# Mutating a minibinder against a Lactococcus lactis DUF1413 protein

The starting design was a 93-residue helical minibinder, set against a DUF1413 domain-containing protein from Lactococcus lactis. Every structure and outcome here was computed, and none was measured in an experiment.

Target sequence: MAKIINITFTDLQYEELAERAGSSTIQEYLINKEFPEEHYSKILNKILSEVEKVDVNSSFTLKNILKEDWEKIPTGLRMSLGKNFYKRVQNGEIYNVSFKEKDVNNTTWYQKVKE

Starting design: DEIEENEKKLKEYIEDSLERAVKSNDDDDSIEGELEVINVLDELIEEVKELVREGKISNSFADKSIDDLEMDRAVYEFFVRELEEKQEEEEQQ

Co-folded model of the target and the binder:
């Protein structure tokens, strides 16, 4: 069962945390910093969920299926997600998804395929 | 200005360093490969600390960079733990 607490910040604390959080909320930023492995697992599950929604014959990247959440992810985690997902696709672990190409920016594209 | 340029250079350096460490041509599931990423993360954290100490980047940029690198490090430590557990299970067959 979820618990809620109220936290009061000074103006200076709020401004600093908001700057560090970037596109994330302060709450998201603080929670993800304290529980980074849980954060990684949630992102991976989100990827798998969004991939199931991709139409057959459509192409996608991890960036475009995660949308604004992509920008909230630290660099090392983005690279690990890309490596993990690529490996799963190449091992046949992701249903109805195949590697399509790497573009000129070194971004990997996948395609949703028929069974 | 000079600080903004240094911050841009540092961000690019972090991205390039991590890309090389993660994209080595080794298997994805090696303990040694994941430990190398952790070593690079530790080196990057120390470089950020040195640059802020020298006044070459802002405290805010340094704090954000270190937070992100430490989050990365914690997840890579989790990967190492998972691989060590798998290795132990295979050795007990």
């Amino acid at each position: 069962m979820a618990k809620i607490i109220n936290i009061t910040f000074t103006d200076l604390q709020y401004e600093e945390l908001a700057e560090r959080a970037g596109s994330s909320t302060i709450q998201e930023y603080l929670i993800n910093k304290e529980f980074p492995e849980e954060h990684y697992s949630k992102i991976l599950n989100k990827i798998l969920s969004e991939v199931e929604k991709v139409d057959v014959n459509s192409s996608f990247t991890l960036k475009n299926i995660l949308k604004e959440d992509w920008e909230k992810i630290p660099t090392g985690l983005r690279m690990s997600l890309g490596k993990n997902f690529y490996k799963r696709v190449q091992n046949g672990e992701i249903y109805n998804v195949s590697f399509k190409e790497k573009d000129v920016n070194n971004t990997t594209w996948y395609q949703k395929v028929k069974e | 200005d000079e600080i903004e340029e240094n911050e841009k250079k540092l961000k690019e350096y972090i991205e390039d360093s991590l890309e090389r460490a993660v994209k080595s041509n080794d298997d994805d599931d090696s303990i040694e490969g994941e430990l190398e990423v952790i070593n690079v993360l530790d080196e990057l954290i120390e470089e950020v600390k040195e640059l802020v100490r020298e006044g070459k980047i802002s405290n805010s940029f340094a704090d954000k960079s270190i937070d992100d690198l430490e989050m990365d490090r914690a997840v890579y430590e989790f990967f190492v733990r998972e691989l060590e557990e798998k290795q132990e299970e295979e050795e007990q067959q």

Residues belong to the binder unless marked as the target's. Helix 3 made most of the contacts. Toward its beginning, D67 formed salt bridges with target R20 and K33 and a hydrogen bond with target Y29. Further along, D72 hydrogen-bonded to the backbone of target G76 and L77, while V75 lay against target P36, Y40 and L77. From helix 1, L18, E19 and V22 gathered around target M79, and loop residue D29 paired with target K87.

Each mutant was built on the working design, meaning the best so far, and compared with it.

## 1. D28N + R81Y

Following D28N + R81Y, the binder was predicted to bind about as strongly as before. Loop position 28 only grazed target K83 with either side chain. Tyrosine at 81 gave up the salt bridge to target E37 and found no steady replacement, suggesting that this ion pair was dispensable. The starting design remained the working design.

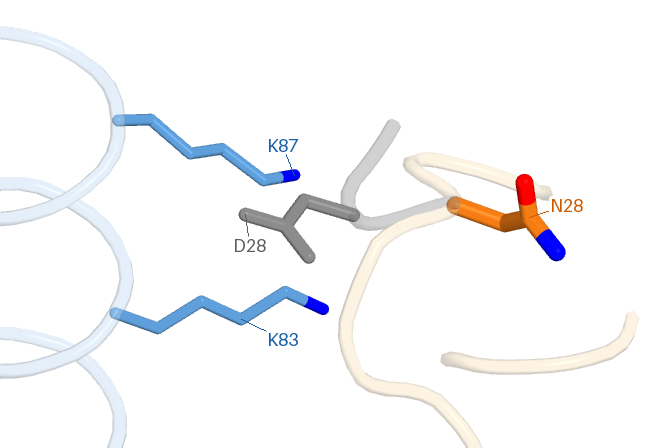
D28N near target K83 and K87, with the old side chain in gray, the new one in orange and target residues in blue. Dashes in these pictures mark polar contacts in a single prediction; the text goes by what most predictions agree on, which may be fewer bonds.

## 2. E19D + D68H

E19D + D68H left predicted affinity about level. The shorter acid at 19 still reached target M79, and histidine at 68 rested on target P74 as aspartate had. Both contacts apparently tolerated a different side chain. Neither mutation was kept.

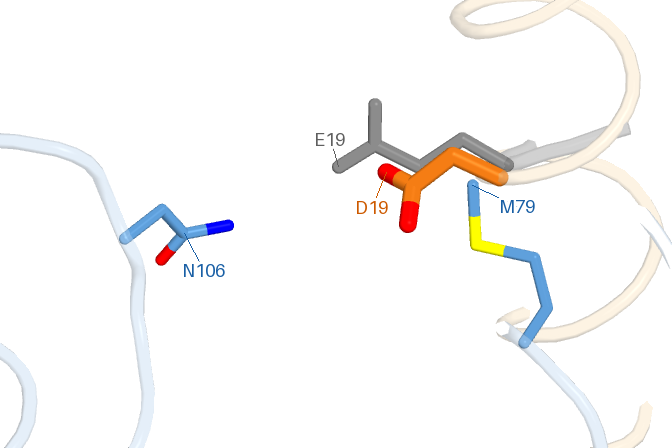
E19D beside target M79 and N106.

## 3. V22F + D29E

For V22F + D29E, modelled binding moved in neither direction. Phenylalanine extended the contact at 22 from target M79 to target K83, and glutamate preserved the salt bridge to target K87. Meanwhile, D63 lost its ion pair with target R20, so gains and losses may have cancelled. The working design stayed the same.

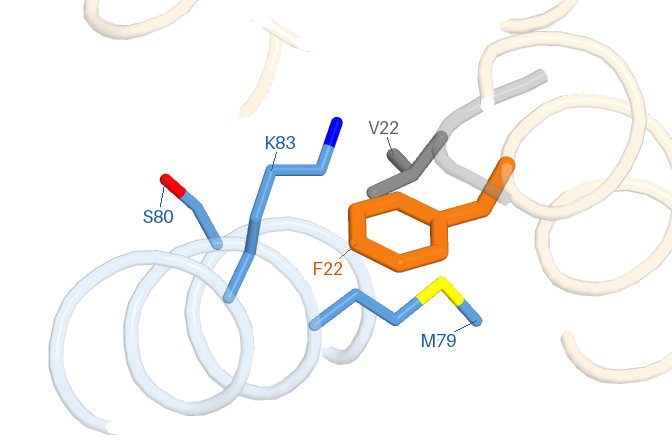
V22F with target M79, S80 and K83.

## 4. S60V + F79M

With S60V + F79M, the binder was predicted to bind more strongly. On helix 3, valine traded serine's hydrogen bond to target E19 for nonpolar contact with that residue. Flexible methionine at 79 kept phenylalanine's partners, target Y40 and S80. Elsewhere, E34 gained a salt bridge to target K83 and D72 settled against target L77, although D63 lost its salt bridge to target R20.

The helix may have seated better, but neither mutation could be credited alone. This mutant became the working design.

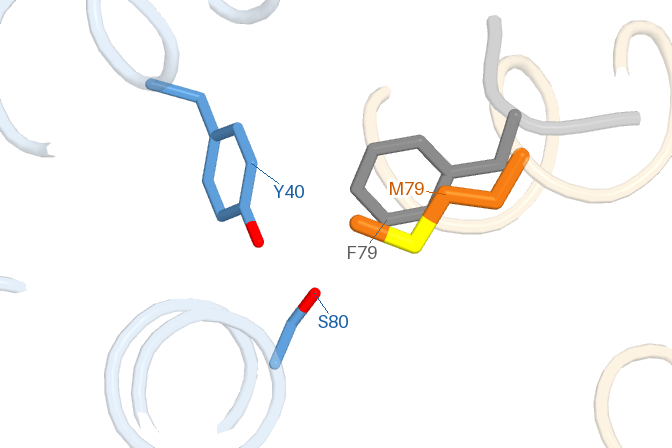
F79M against target Y40 and S80.

## 5. L35K + V75I

L35K + V75I brought a gain in predicted affinity. Isoleucine, one carbon larger than valine, retained target P36, Y40 and L77 and also reached target E37. Fuller packing of this largely hydrophobic patch was a plausible cause. Position 35 on helix 2 had no steady target contact before or after, but an indirect effect could not be excluded. Both mutations were carried forward.

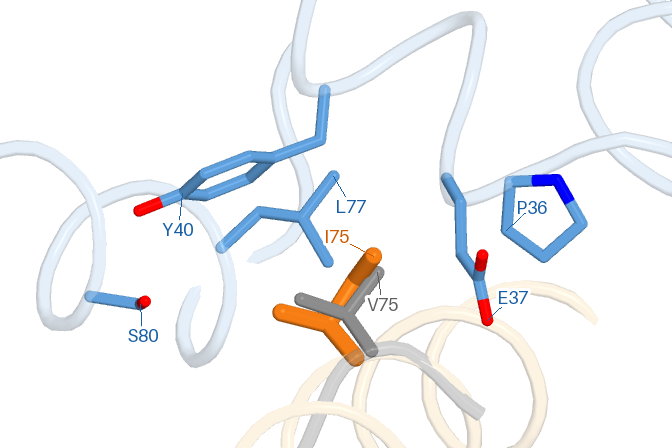
V75I among target P36, E37, Y40, L77 and S80.

## 6. D67Q + D72M + A74I

D67Q + D72M + A74I sent predicted binding sharply downward. The complex could not be modelled reliably, so the new contacts were unknown. Chemically, glutamine removed the charge that had paired with target R20 and K33. Methionine could not replace aspartate's hydrogen bonds to the backbone of target G76 and L77, and isoleucine added bulk where alanine had met target P36. Any of these might have mattered, and all were discarded.

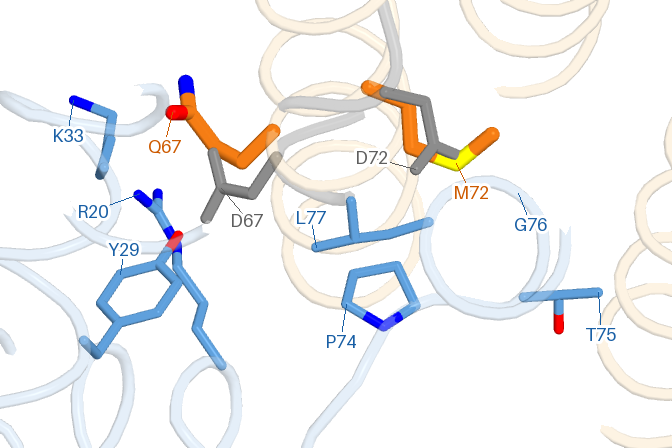
D72M and D67Q with target R20, Y29, K33 and the stretch from P74 to L77.

## 7. V22T + M71W + I75M

After V22T + M71W + I75M, the binder was expected to bind far more weakly, and it had no dependable placement on the target. M71 had fitted among target N32, K33, H39 and L77, where a large, rigid tryptophan may have lacked room. However, the side chains facing target M79 and the patch around target Y40 changed too, so the cause stayed uncertain. The mutant was dropped.

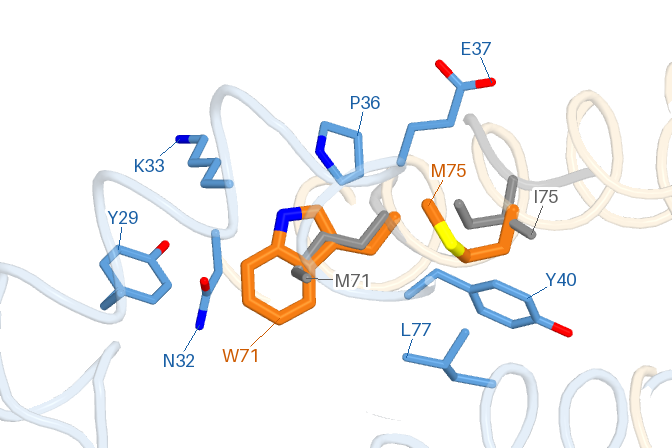
M71W and I75M near target Y29, N32, K33, P36, E37, Y40 and L77.

## 8. D28A + F78Y

D28A + F78Y gave roughly unchanged predicted affinity. In the working design, position 28 made a backbone hydrogen bond with target K83, which faded to a slight touch with alanine. Tyrosine at 78 leaned on target E37 as phenylalanine had, its hydroxyl adding no evident interaction. Neither mutation was adopted.

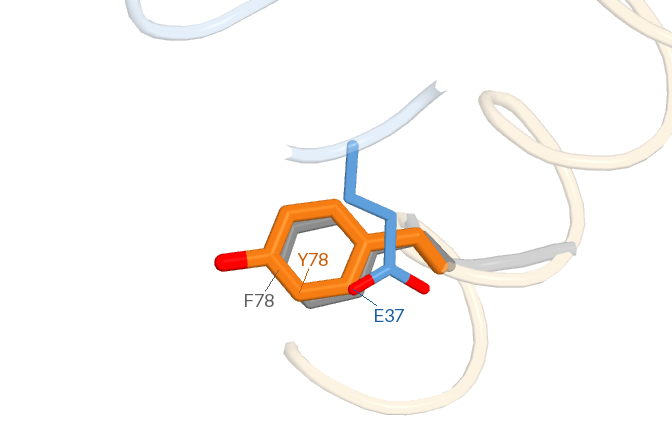
F78Y next to target E37.

## 9. E34Y + D63E

For E34Y + D63E, computed binding fell steeply. Tyrosine on helix 2 lost the salt bridge to target K83 and scarcely reached that lysine. Glutamate at 63 still lay against target R20, while binder M79 slipped off target Y40. The lost ion pair was one likely cost, though a longer acid near target E16 might also have been unfavorable. The working design was retained.

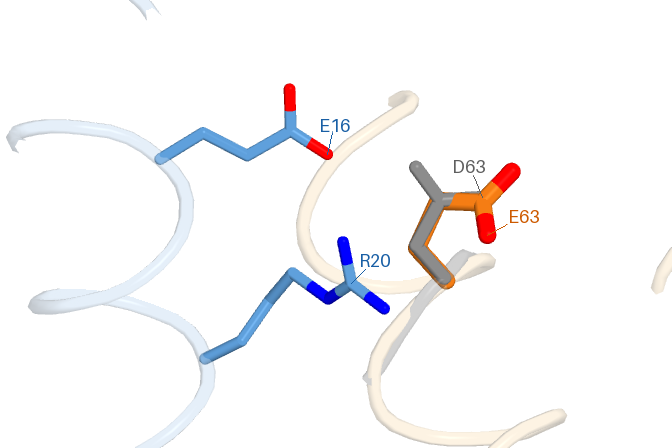
D63E with target E16 and R20.

## 10. V60I + K64Y + D67E

Following V60I + K64Y + D67E, predicted binding was much weaker. Isoleucine lost valine's contacts with target E16 and E19, while tyrosine at 64 stayed against target R20. Glutamate at 67 kept the salt bridges and hydrogen bond, but no longer nestled against target Y29 and K33.

Contacts also disappeared at D63, M71 and binder M79, suggesting that the larger side chains had unsettled helix 3. Preserving charge had not been enough, and the mutant was set aside.

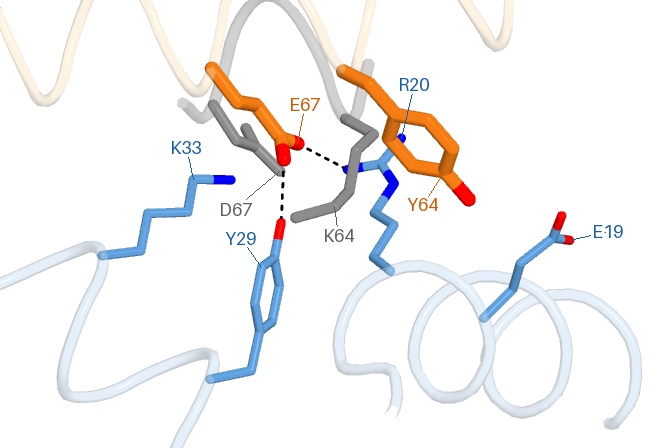
D67E and K64Y facing target E19, R20, Y29 and K33.

## 11. D68S + I75V + E90L

D68S + I75V + E90L produced a loss in predicted affinity. Serine only brushed target P74, valine no longer reached target E37, and position 90 remained without a steady partner. D72, Y76 and binder M79 also lost some packing, although M71 gained target P36. Shrinking side chains at 68 and 75 together may have loosened the fit. Nothing was carried forward.

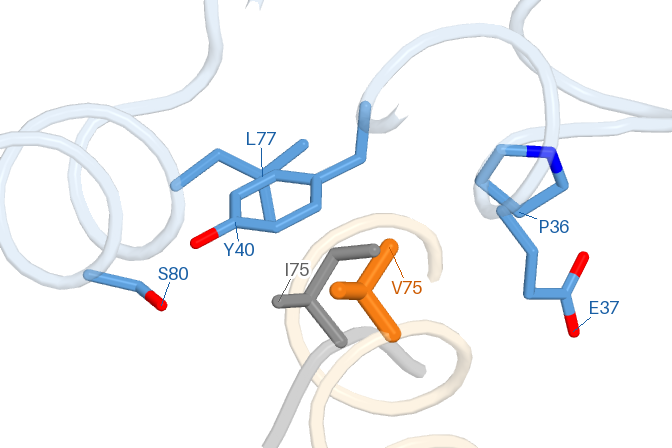
I75V with target P36, E37, Y40, L77 and S80.

## 12. D29P + D67S

D29P + D67S pushed modelled binding far downward. Proline removed the loop's salt bridges from position 29 to target K83 and K87. Serine at 67 still hydrogen-bonded to target Y29 but could not form ion pairs with target R20 and K33. Two positively charged patches thus lost an acidic partner at once, which probably explained the drop. The working design stood.

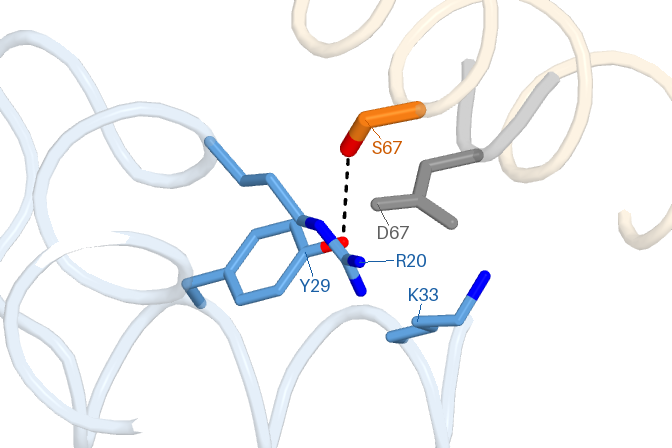
D67S among target R20, Y29 and K33.

## 13. V22S + D63Q + F78M

With V22S + D63Q + F78M, stronger binding was predicted. Methionine at 78 kept target E37 and also reached target Y40, which binder M79 released. Glutamine at 63 stayed against target R20 while removing a negative charge near target E16. Serine at 22 largely withdrew from target M79, and Y76 lost a hydrogen bond to the target backbone.

Better packing at 78 or less repulsion at 63 could have outweighed those losses, though neither was tested alone. This mutant became the working design.

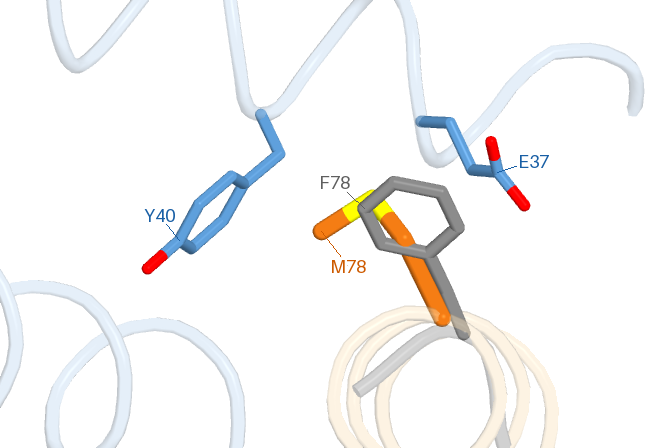
F78M against target E37 and Y40.

## 14. I75V + R81M

I75V + R81M held predicted affinity about where it was. Both positions lost touch with target E37, while Y76 regained its hydrogen bond to the backbone of target G76 and binder M79 returned to target Y40. Valine therefore seemed adequate here, which cautioned against crediting isoleucine alone for mutant 5. The salt bridge at 81 again looked optional. Neither mutation was kept.

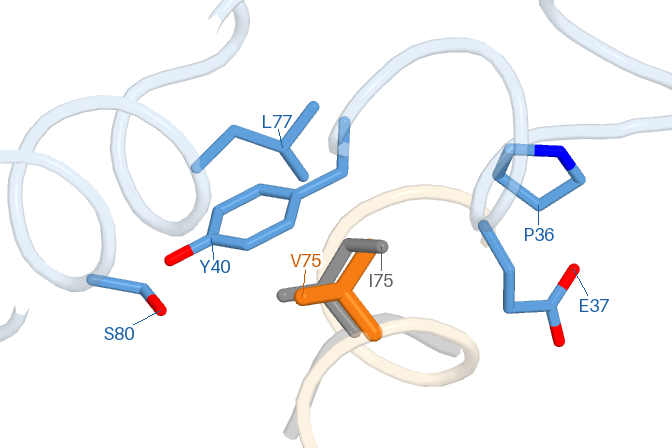
I75V beside target P36, E37, Y40, L77 and S80.

## 15. K23N + N25Q

For K23N + N25Q, the predicted direction was downward. Position 23 only skimmed target N106 with either residue. Glutamine at 25 lost the backbone hydrogen bond to target K83. Asparagine readily adopts turn conformations, so replacing it may have reshaped the loop. The mutant was not taken further.

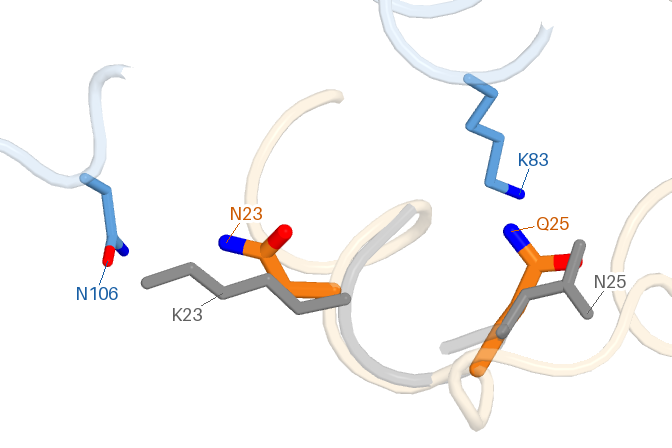
N25Q and K23N near target K83 and N106.

## 16. E15D + L18Y

Following E15D + L18Y, the binder was predicted to bind far more weakly. Aspartate lost an already faint contact with target T75. Tyrosine left leucine's place on target T75 and M79 and hydrogen-bonded to the backbone of target G76. D72 lost its own bond to that backbone, along with its packing against target L77. The bulky ring may have intruded on the site D72 occupied. Both mutations were discarded.

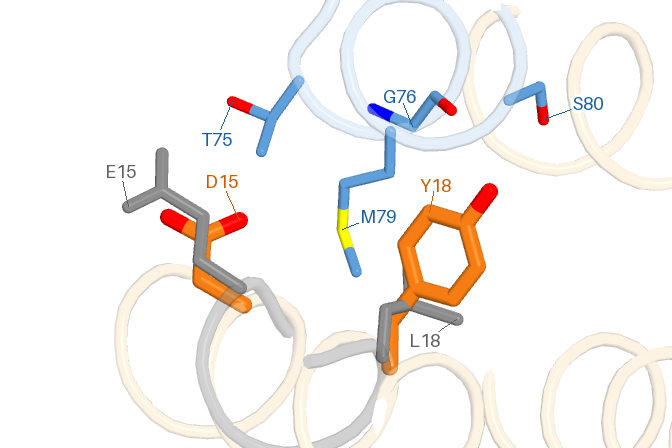
L18Y and E15D with target T75, G76, M79 and S80.

## The final design and what the target favors

Mutant 13 was the best overall, carrying V22S + L35K + S60V + D63Q + V75I + F78M + F79M. Its modelled interface was confident, and its predicted binding was far stronger than that of the starting design.

Final design: DEIEENEKKLKEYIEDSLERASKSNDDDDSIEGEKEVINVLDELIEEVKELVREGKISNVFAQKSIDDLEMDRAIYEMMVRELEEKQEEEEQQ

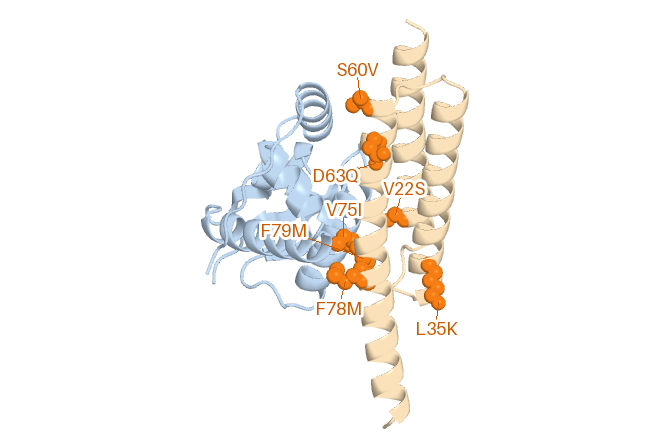
The whole final complex, with the target in pale blue, the binder in pale orange and side chains that differ from the start as orange spheres.

Because mutations always came in groups, preferences at single positions remained inferences. The predictions favored helix 3 as the main binding surface, with short acids at two sites: D67 by target R20, Y29 and K33, and D72 at the backbone of target G76 and L77. Around them, they favored valine at 60, neutral glutamine at 63, methionine at 71 and 78, and isoleucine or valine at 75. Outside that helix, they favored leucine at 18 against target T75 and M79, and N25 with acids at 29 and 34 facing target K83 and K87.

Positions 22, 28 and 81 appeared more forgiving. The changes to avoid, according to the predictions, were replacing D67 even with glutamate, removing the acids at 29, 34 or 72, and putting large aromatic side chains at 18 or 71.